Mutating a minibinder against a Flammeovirga N-acetyltransferase domain-containing protein

Target sequence: MGYITIKVKTTYLEVKNNQVSQFSFPAKATILSWQPQDYKEYLKVYRAVGDAWGWTGSTLLETAILEERIHSKNRLFYLLQLEGETAGFIEYVIGDDASAEVLYFGLTPKFIGKKLGLPFLSKTMKTLFDTFDLNKIWLHTCEYDHPSAIKNYEKVGFEVIKEELVEEPYDEQYLEDFKKKYHE

Starting binder, a helical protein of 70 residues: SEEAKRLKSELFDFLRRHGIDLSEEERALLKQVRALLYKSDSDEDVRRAQELFERLKEMHRRSQAAAAAQ

Computed backbone of the complex, before any changes:
């Protein structure tokens, strides 16, 4: 298994002034504030979501650095649970400039396609706007994430701001498999 | 002031832990705390924000205790 660094098309999106679209939240689902106890607990959830999408941002990081990050006071973590089972997570970074970044967001493969993602994202975003007096929430997504990601973010109220090429490490096998599945 | 900075830090920590679970009543009180703390320079407003923040914390603690008991 080998990692290569490639230039990937990366799209930046933002939403301002609490313009987040509302979505019905399933009665059997709950959102929990989550403070990972250590990097192992964090990576268990991170991998459960991100392995399907080739995420390398936390898995290639030195353990000591990851441990420091997950305990930073400007990071907020939420779990989505359905009937006691963890279905996904979202990680926010609160900036000094009245902004927050959606750093990682996703569902585990078992829960993709069940209309859980947008309600989860929307509810945590509304909580942040209502709680922290933010001017905006922003994120970036690349061409090797879910092909519908940009459209889904736009449904929540995000607008595309820019695109650029960004160097990212990827597993070569993941890139090959992705291209076969999605023709990109 | 140092008191305002300390209160802002404590408020941030509280909101990061509990923001998802605040009731409408608690949010209304939060708005008052924020208005006093972030939109005013007066020492009197900071003291009042501290008082309201203590009330907010107690209100939330009682709400959580009631939920746990049932």
């Amino acid at each position: 298994m080998g990692y290569i660094t490639i230039k990937v098309k990366t799209t930046y999106l933002e939403v301002k002034n609490n313009q987040v679209s509302q979505f019905s939240f399933p009665a059997k689902a709950t959102i929990l504030s989550w403070q990972p106890q250590d990097y192992k607990e964090y990576l268990k959830v991170y991998r459960a979501v991100g392995d399907a999408w080739g995420w390398t941002g936390s898995t290639l990081l030195e353990t000591a650095i990851l441990e420091e990050r997950i305990h930073s006071k400007n990071r907020l973590f939420y779990l989505l649970q359905l009937e006691g089972e963890t279905a996904g997570f979202i990680e926010y970074v609160i900036g000094d400039d009245a902004s927050a970044e959606v750093l990682y967001f996703g569902l585990t493969p078992k829960f993709i396609g069940k209309k859980l993602g947008l309600p989860f994202l929307s509810k945590t975003m509304k909580t942040l706007f209502d709680t922290f007096d933010l001017n905006k929430i922003w994120l970036h997504t690349c061409e090797y994430d879910h092909p519908s990601a940009i459209k889904n973010y736009e449904k929540v109220g995000f607008e595309v701001i820019k695109e650029e090429l960004v160097e990212e490490p990827y597993d070569e096998q993941y890139l090959e498999d992705f291209k076969k599945k999605y023709h990109e | 002031s140092e008191e305002a900075k300390r209160l802002k830090s404590e408020l941030f920590d509280f909101l990061r832990r509990h923001g998802i679970d605040l009731s409408e009543e608690e949010r209304a009180l939060l708005k008052q705390v924020r208005a006093l703390l972030y939109k005013s320079d007066s020492d009197e407003d900071v003291r009042r924000a501290q008082e309201l923040f203590e009330r907010l914390k107690e209100m939330h603690r009682r709400s959580q205790a009631a939920a746990a008991a049932q």

The site on the target combines a helical stretch from K123 to F132, strand residues including I31, S33, L76, Y78 and I94, and loop residues including K73, N74 and D133. The binder meets it with its first two helices. All structures and outcomes here are computed, and none has been tested in the laboratory. Each trial mutates the binder and is compared with the baseline, the best design so far.

1. What does D13E/I20V do? Binder D13 forms a salt bridge with target K73, and I20 lies against target I31 and T127. Predicted binding is weaker, so the starting design remains the baseline. The model cannot place this variant reliably, leaving it unclear whether the longer acid or the smaller hydrophobic side chain is responsible.

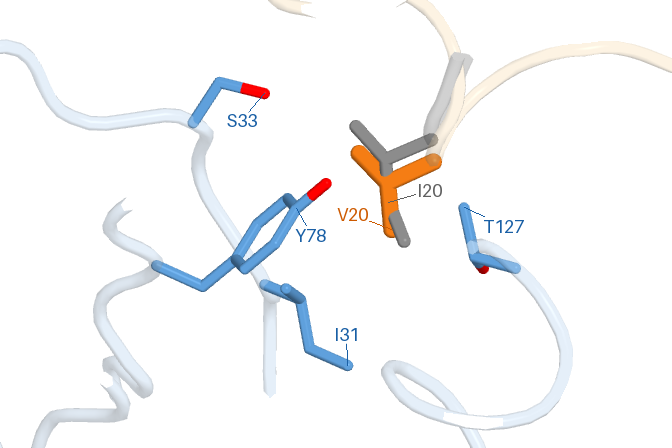
I20V near target I31, S33, Y78 and T127, with the old side chain gray, the new one orange and target residues blue. Here and below, any dashes link polar atoms that lie close in one sampled model; the description keeps to bonds found in a majority of the models.

2. How does S9D fare? S9, in the first helix, has no lasting contact with the target. Computed binding goes up, and D9 joins the baseline. It forms a salt bridge with target K73 as D13 loses its own, so position 9 may present an acid to that lysine more favorably. Binder I20 also reaches target T124, while R27 loses a hydrogen bond to target T131.

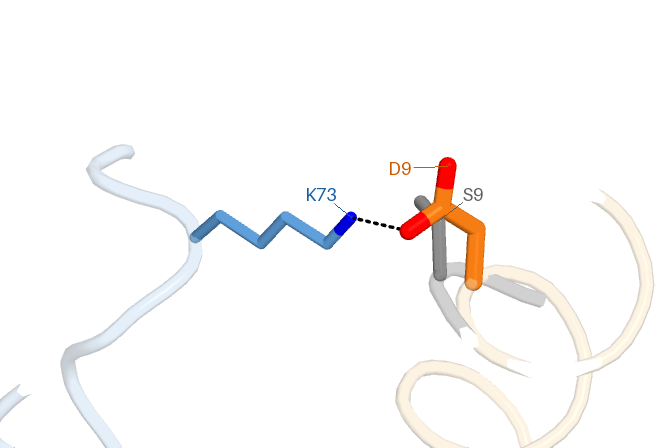
S9D beside target K73.

3. What follows from R16K? In the baseline, R16 rests on target L76. The mutation is predicted to strengthen binding and is kept. K16 retains that contact and hydrogen-bonds to the backbone of target S72, K73 and R75, while binder D13 regains its salt bridge. Lysine's compact charged tip probably fits among these backbone carbonyls better than arginine's broad, flat one.

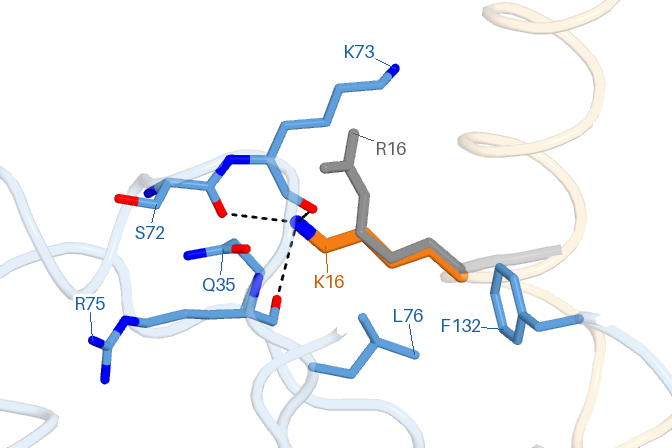
R16K among target Q35, S72, K73, R75, L76 and F132.

4. What happens with D21Y/L30V? D21, late in the first helix, holds no steady contact, and L30, in the second, touches target T131. The variant is more likely to bind, by the model, and both mutations carry forward. Y21 lies on target S33 and hydrogen-bonds to its backbone, while V30 stays against T131. Binder R27 gains a hydrogen bond to target T127, and E24 comes near the like-charged target D130. The tyrosine's added contact plausibly helps, but this trial cannot divide the credit.

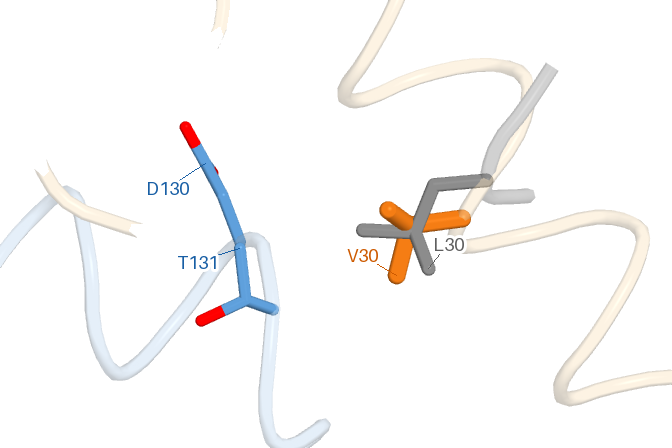
L30V beside target D130 and T131.

5. What is the effect of E24D/A69S? Binder E24 sits close to target D130, acid to acid, while A69 in the tail has no regular partner. Predicted binding is essentially unchanged, and neither mutation is kept. The shorter D24 no longer approaches D130, and S69 stays free, suggesting that the like-charge pairing costs little.

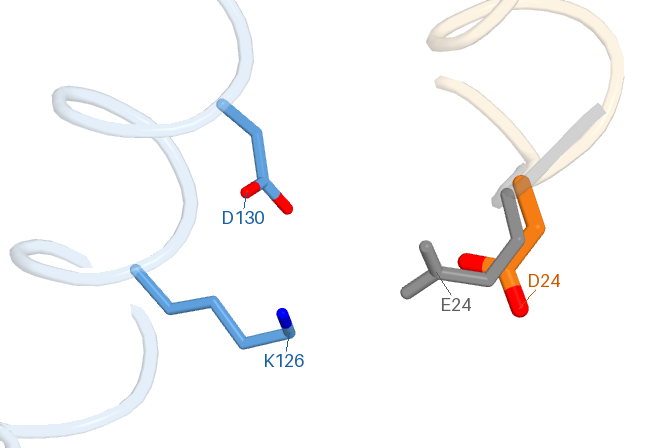
E24D near target K126 and D130.

6. How does the design respond to D43P? D43 lies in the third helix, off the interface. Computed binding stays about level, and the baseline stands. P43 does not engage the target either, which probably explains the indifference.

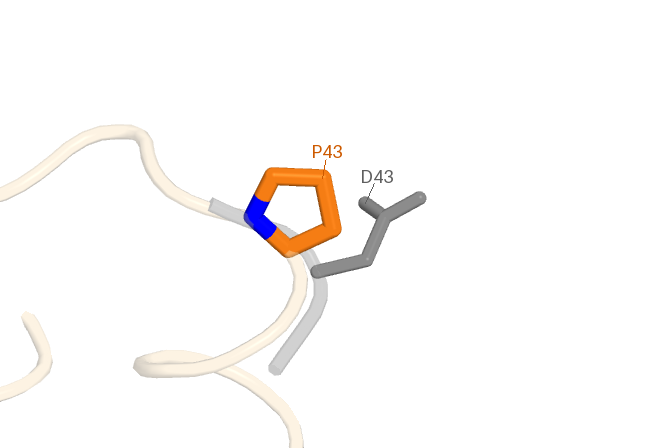
D43P, with no target residue close enough to draw.

7. What does K16Q bring? K16 bonds to the backbone of target S72, K73 and R75 and leans on L76. Computed binding goes down, so lysine stays. Q16 keeps L76 and bonds to target S33, but of the original backbone partners only R75 remains. The salt bridge from binder D9 and the contact of F12 with target I94 also disappear. A neutral amide seems a poorer match for the carbonyl cluster than lysine's charged tip.

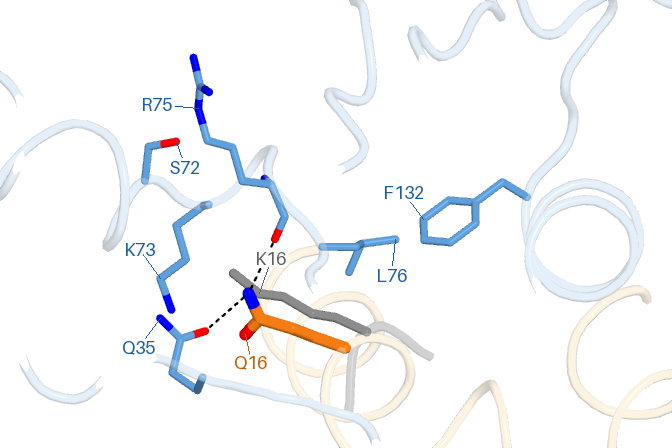
K16Q among target Q35, S72, K73, R75, L76 and F132.

8. Where does F12Q/Q70V lead? F12 nestles among target K73, N74, I94 and F132, whereas the terminal Q70 has no steady partner. Predicted binding is much weaker, and the pair is discarded. Q12 touches F132 and hydrogen-bonds to the K73 backbone, but loses N74 and I94. Since V70 remains free, the likely cause is the loss of an aromatic ring from a partly hydrophobic hollow.

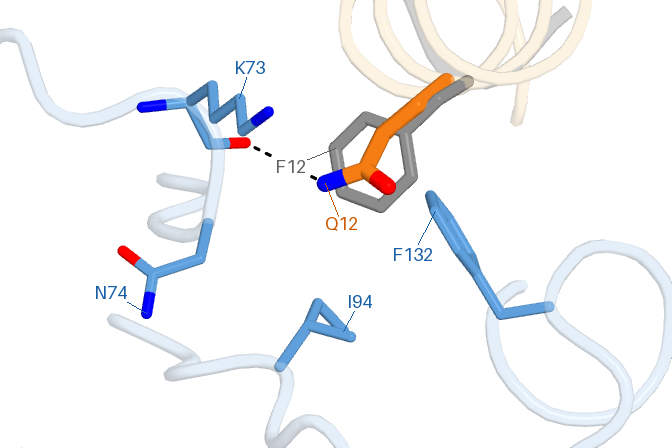
F12Q among target K73, N74, I94 and F132.

9. What comes of L22G? L22, in the loop between the first two helices, only grazes target T131. The variant is far less likely to bind, by the model, and is dropped. No reliable pose emerges, and so slight a contact does not explain the result. Leucine may brace the two helices, whereas glycine would leave their connection flexible.

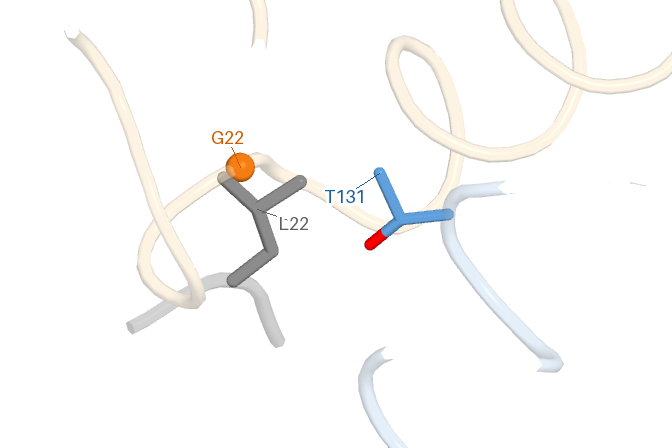
L22G near target T131.

10. How does V30L/Q70T compare? V30 touches target T131, and Q70 is off the interface. Predicted binding is reduced, so the baseline holds. L30 still meets T131 and T70 remains free, but binder F12 loses target N74 and R27 loses its packing against target T127. The longer leucine may nudge the binder out of place. This hints that V30 contributed in trial 4, although the tail mutation prevents a clean comparison.

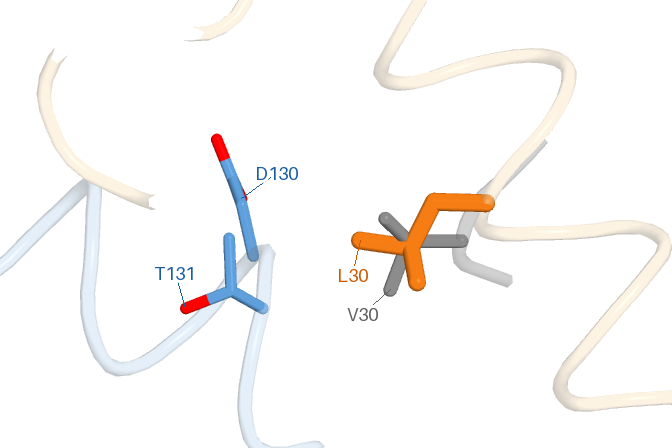
V30L beside target D130 and T131.

11. What does R17E do? Binder R17 makes a backbone hydrogen bond with target S33. Computed binding barely moves, and R17 is retained. E17 makes the same bond, which presumably does not depend on side-chain charge. The salt bridge between binder D9 and target K73 drops out with no evident penalty.

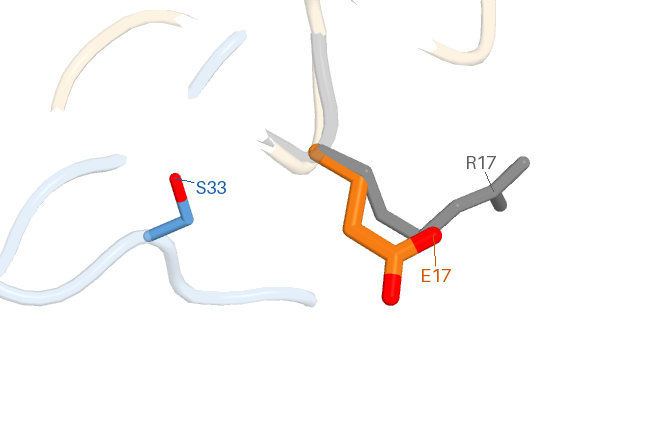
R17E beside target S33.

12. What about A69N? A69, in the tail, forms no lasting contact with the target. Predicted binding is about the same, and the baseline is left alone. N69 finds no partner either, consistent with a position that has little role in recognition.

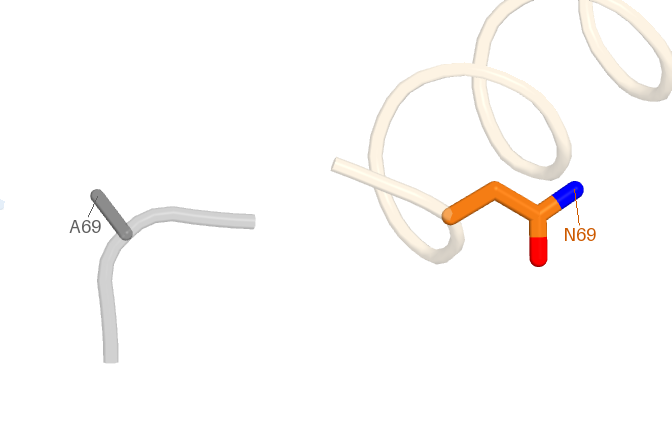
A69N, with the old binder laid onto the new pose and no target residue close enough to draw.

13. How does R27Y turn out? R27 lies along target T127 and D130, hydrogen-bonding to the first and forming a salt bridge with the second. The mutation is predicted to weaken binding greatly and is not kept. Y27 rests on target D130 and T131 but makes neither polar link. A rigid, neutral ring apparently cannot replace arginine's reach and positive charge.

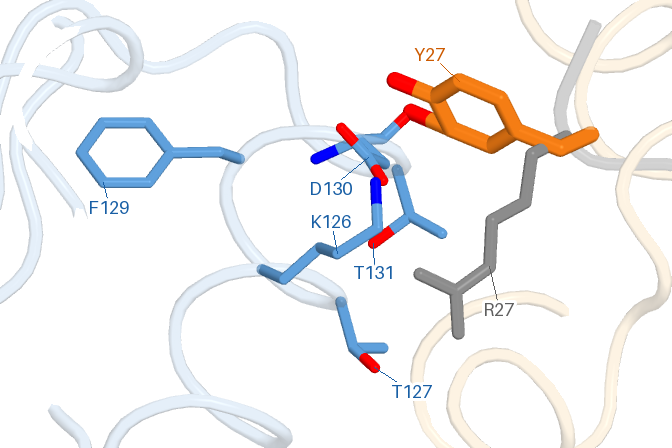
R27Y near target K126, T127, F129, D130 and T131.

14. What results from Y21H? Y21 covers target S33 and hydrogen-bonds to its backbone. Computed binding goes down, so tyrosine stays. H21 bonds to the backbone of target I31 instead and gives up both S33 contacts. Tyrosine's larger ring and longer reach probably suit this strand better.

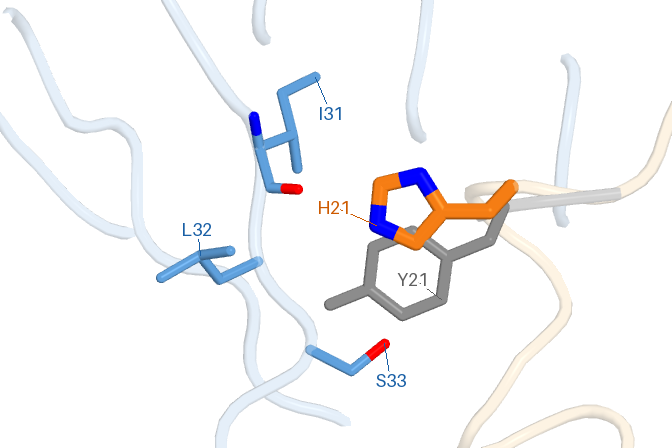
Y21H beside target I31, L32 and S33.

15. What happens with I20L/Q70E? I20 fits among target I31, Y78, K123, T124 and T127, while Q70 has no steady contact. Predicted binding is sharply reduced, and neither mutation is adopted. L20 picks up target L32 but loses K123 and T124, and the hydrogen bonds of binder R17 and R27 to target S33 and T127 vanish. E70 stays free, so leucine's different branching is the likelier cause.

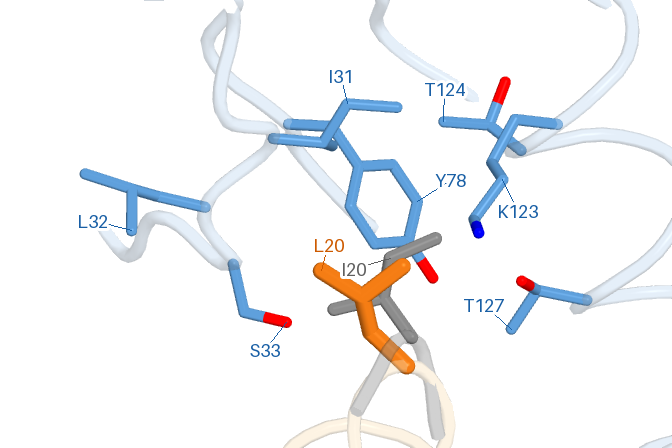
I20L among target I31, L32, S33, Y78, K123, T124 and T127.

The best design is the one from trial 4, carrying S9D/R16K/D21Y/L30V. Its predicted binding is much stronger than that of the starting binder, and the model is confident in its interface.

Final binder: SEEAKRLKDELFDFLKRHGIYLSEEERALVKQVRALLYKSDSDEDVRRAQELFERLKEMHRRSQAAAAAQ

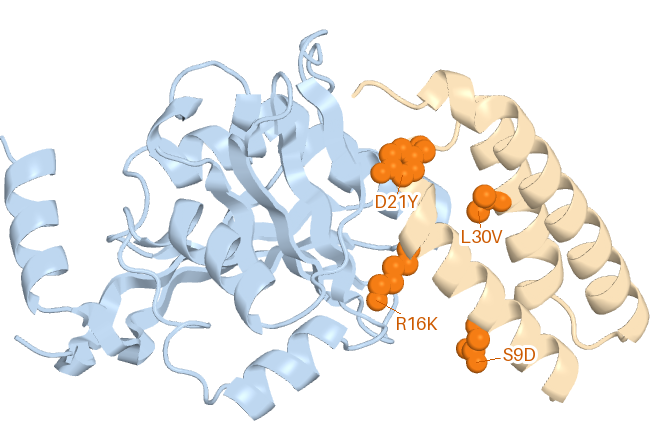
The final complex, with the target pale blue, the binder pale orange and side chains that differ from the start as orange spheres.

For this target, the predictions favor two hydrophobic anchors on the binder's first helix: phenylalanine at 12, against target I94 and F132, and isoleucine at 20, between the target's strands and helix. Around them they favor lysine at 16 for the target backbone at S72, K73 and R75, tyrosine at 21 over target S33, and an acid at 9 near target K73, though that salt bridge comes and goes. On the second helix they favor arginine at 27 for target T127 and D130 and, more tentatively, valine at 30 against target T131. Binder L15 and R34 add contacts around target F132 but were not varied.

The predictions argue against glycine at 22, arginine or glutamine at 16, histidine at 21 and tyrosine at 27. They also discourage a polar residue at 12 and even close substitutes for I20, although that evidence comes from paired mutations. The substitutions tried at binder positions 17, 24, 43 and 69 make little difference to computed binding.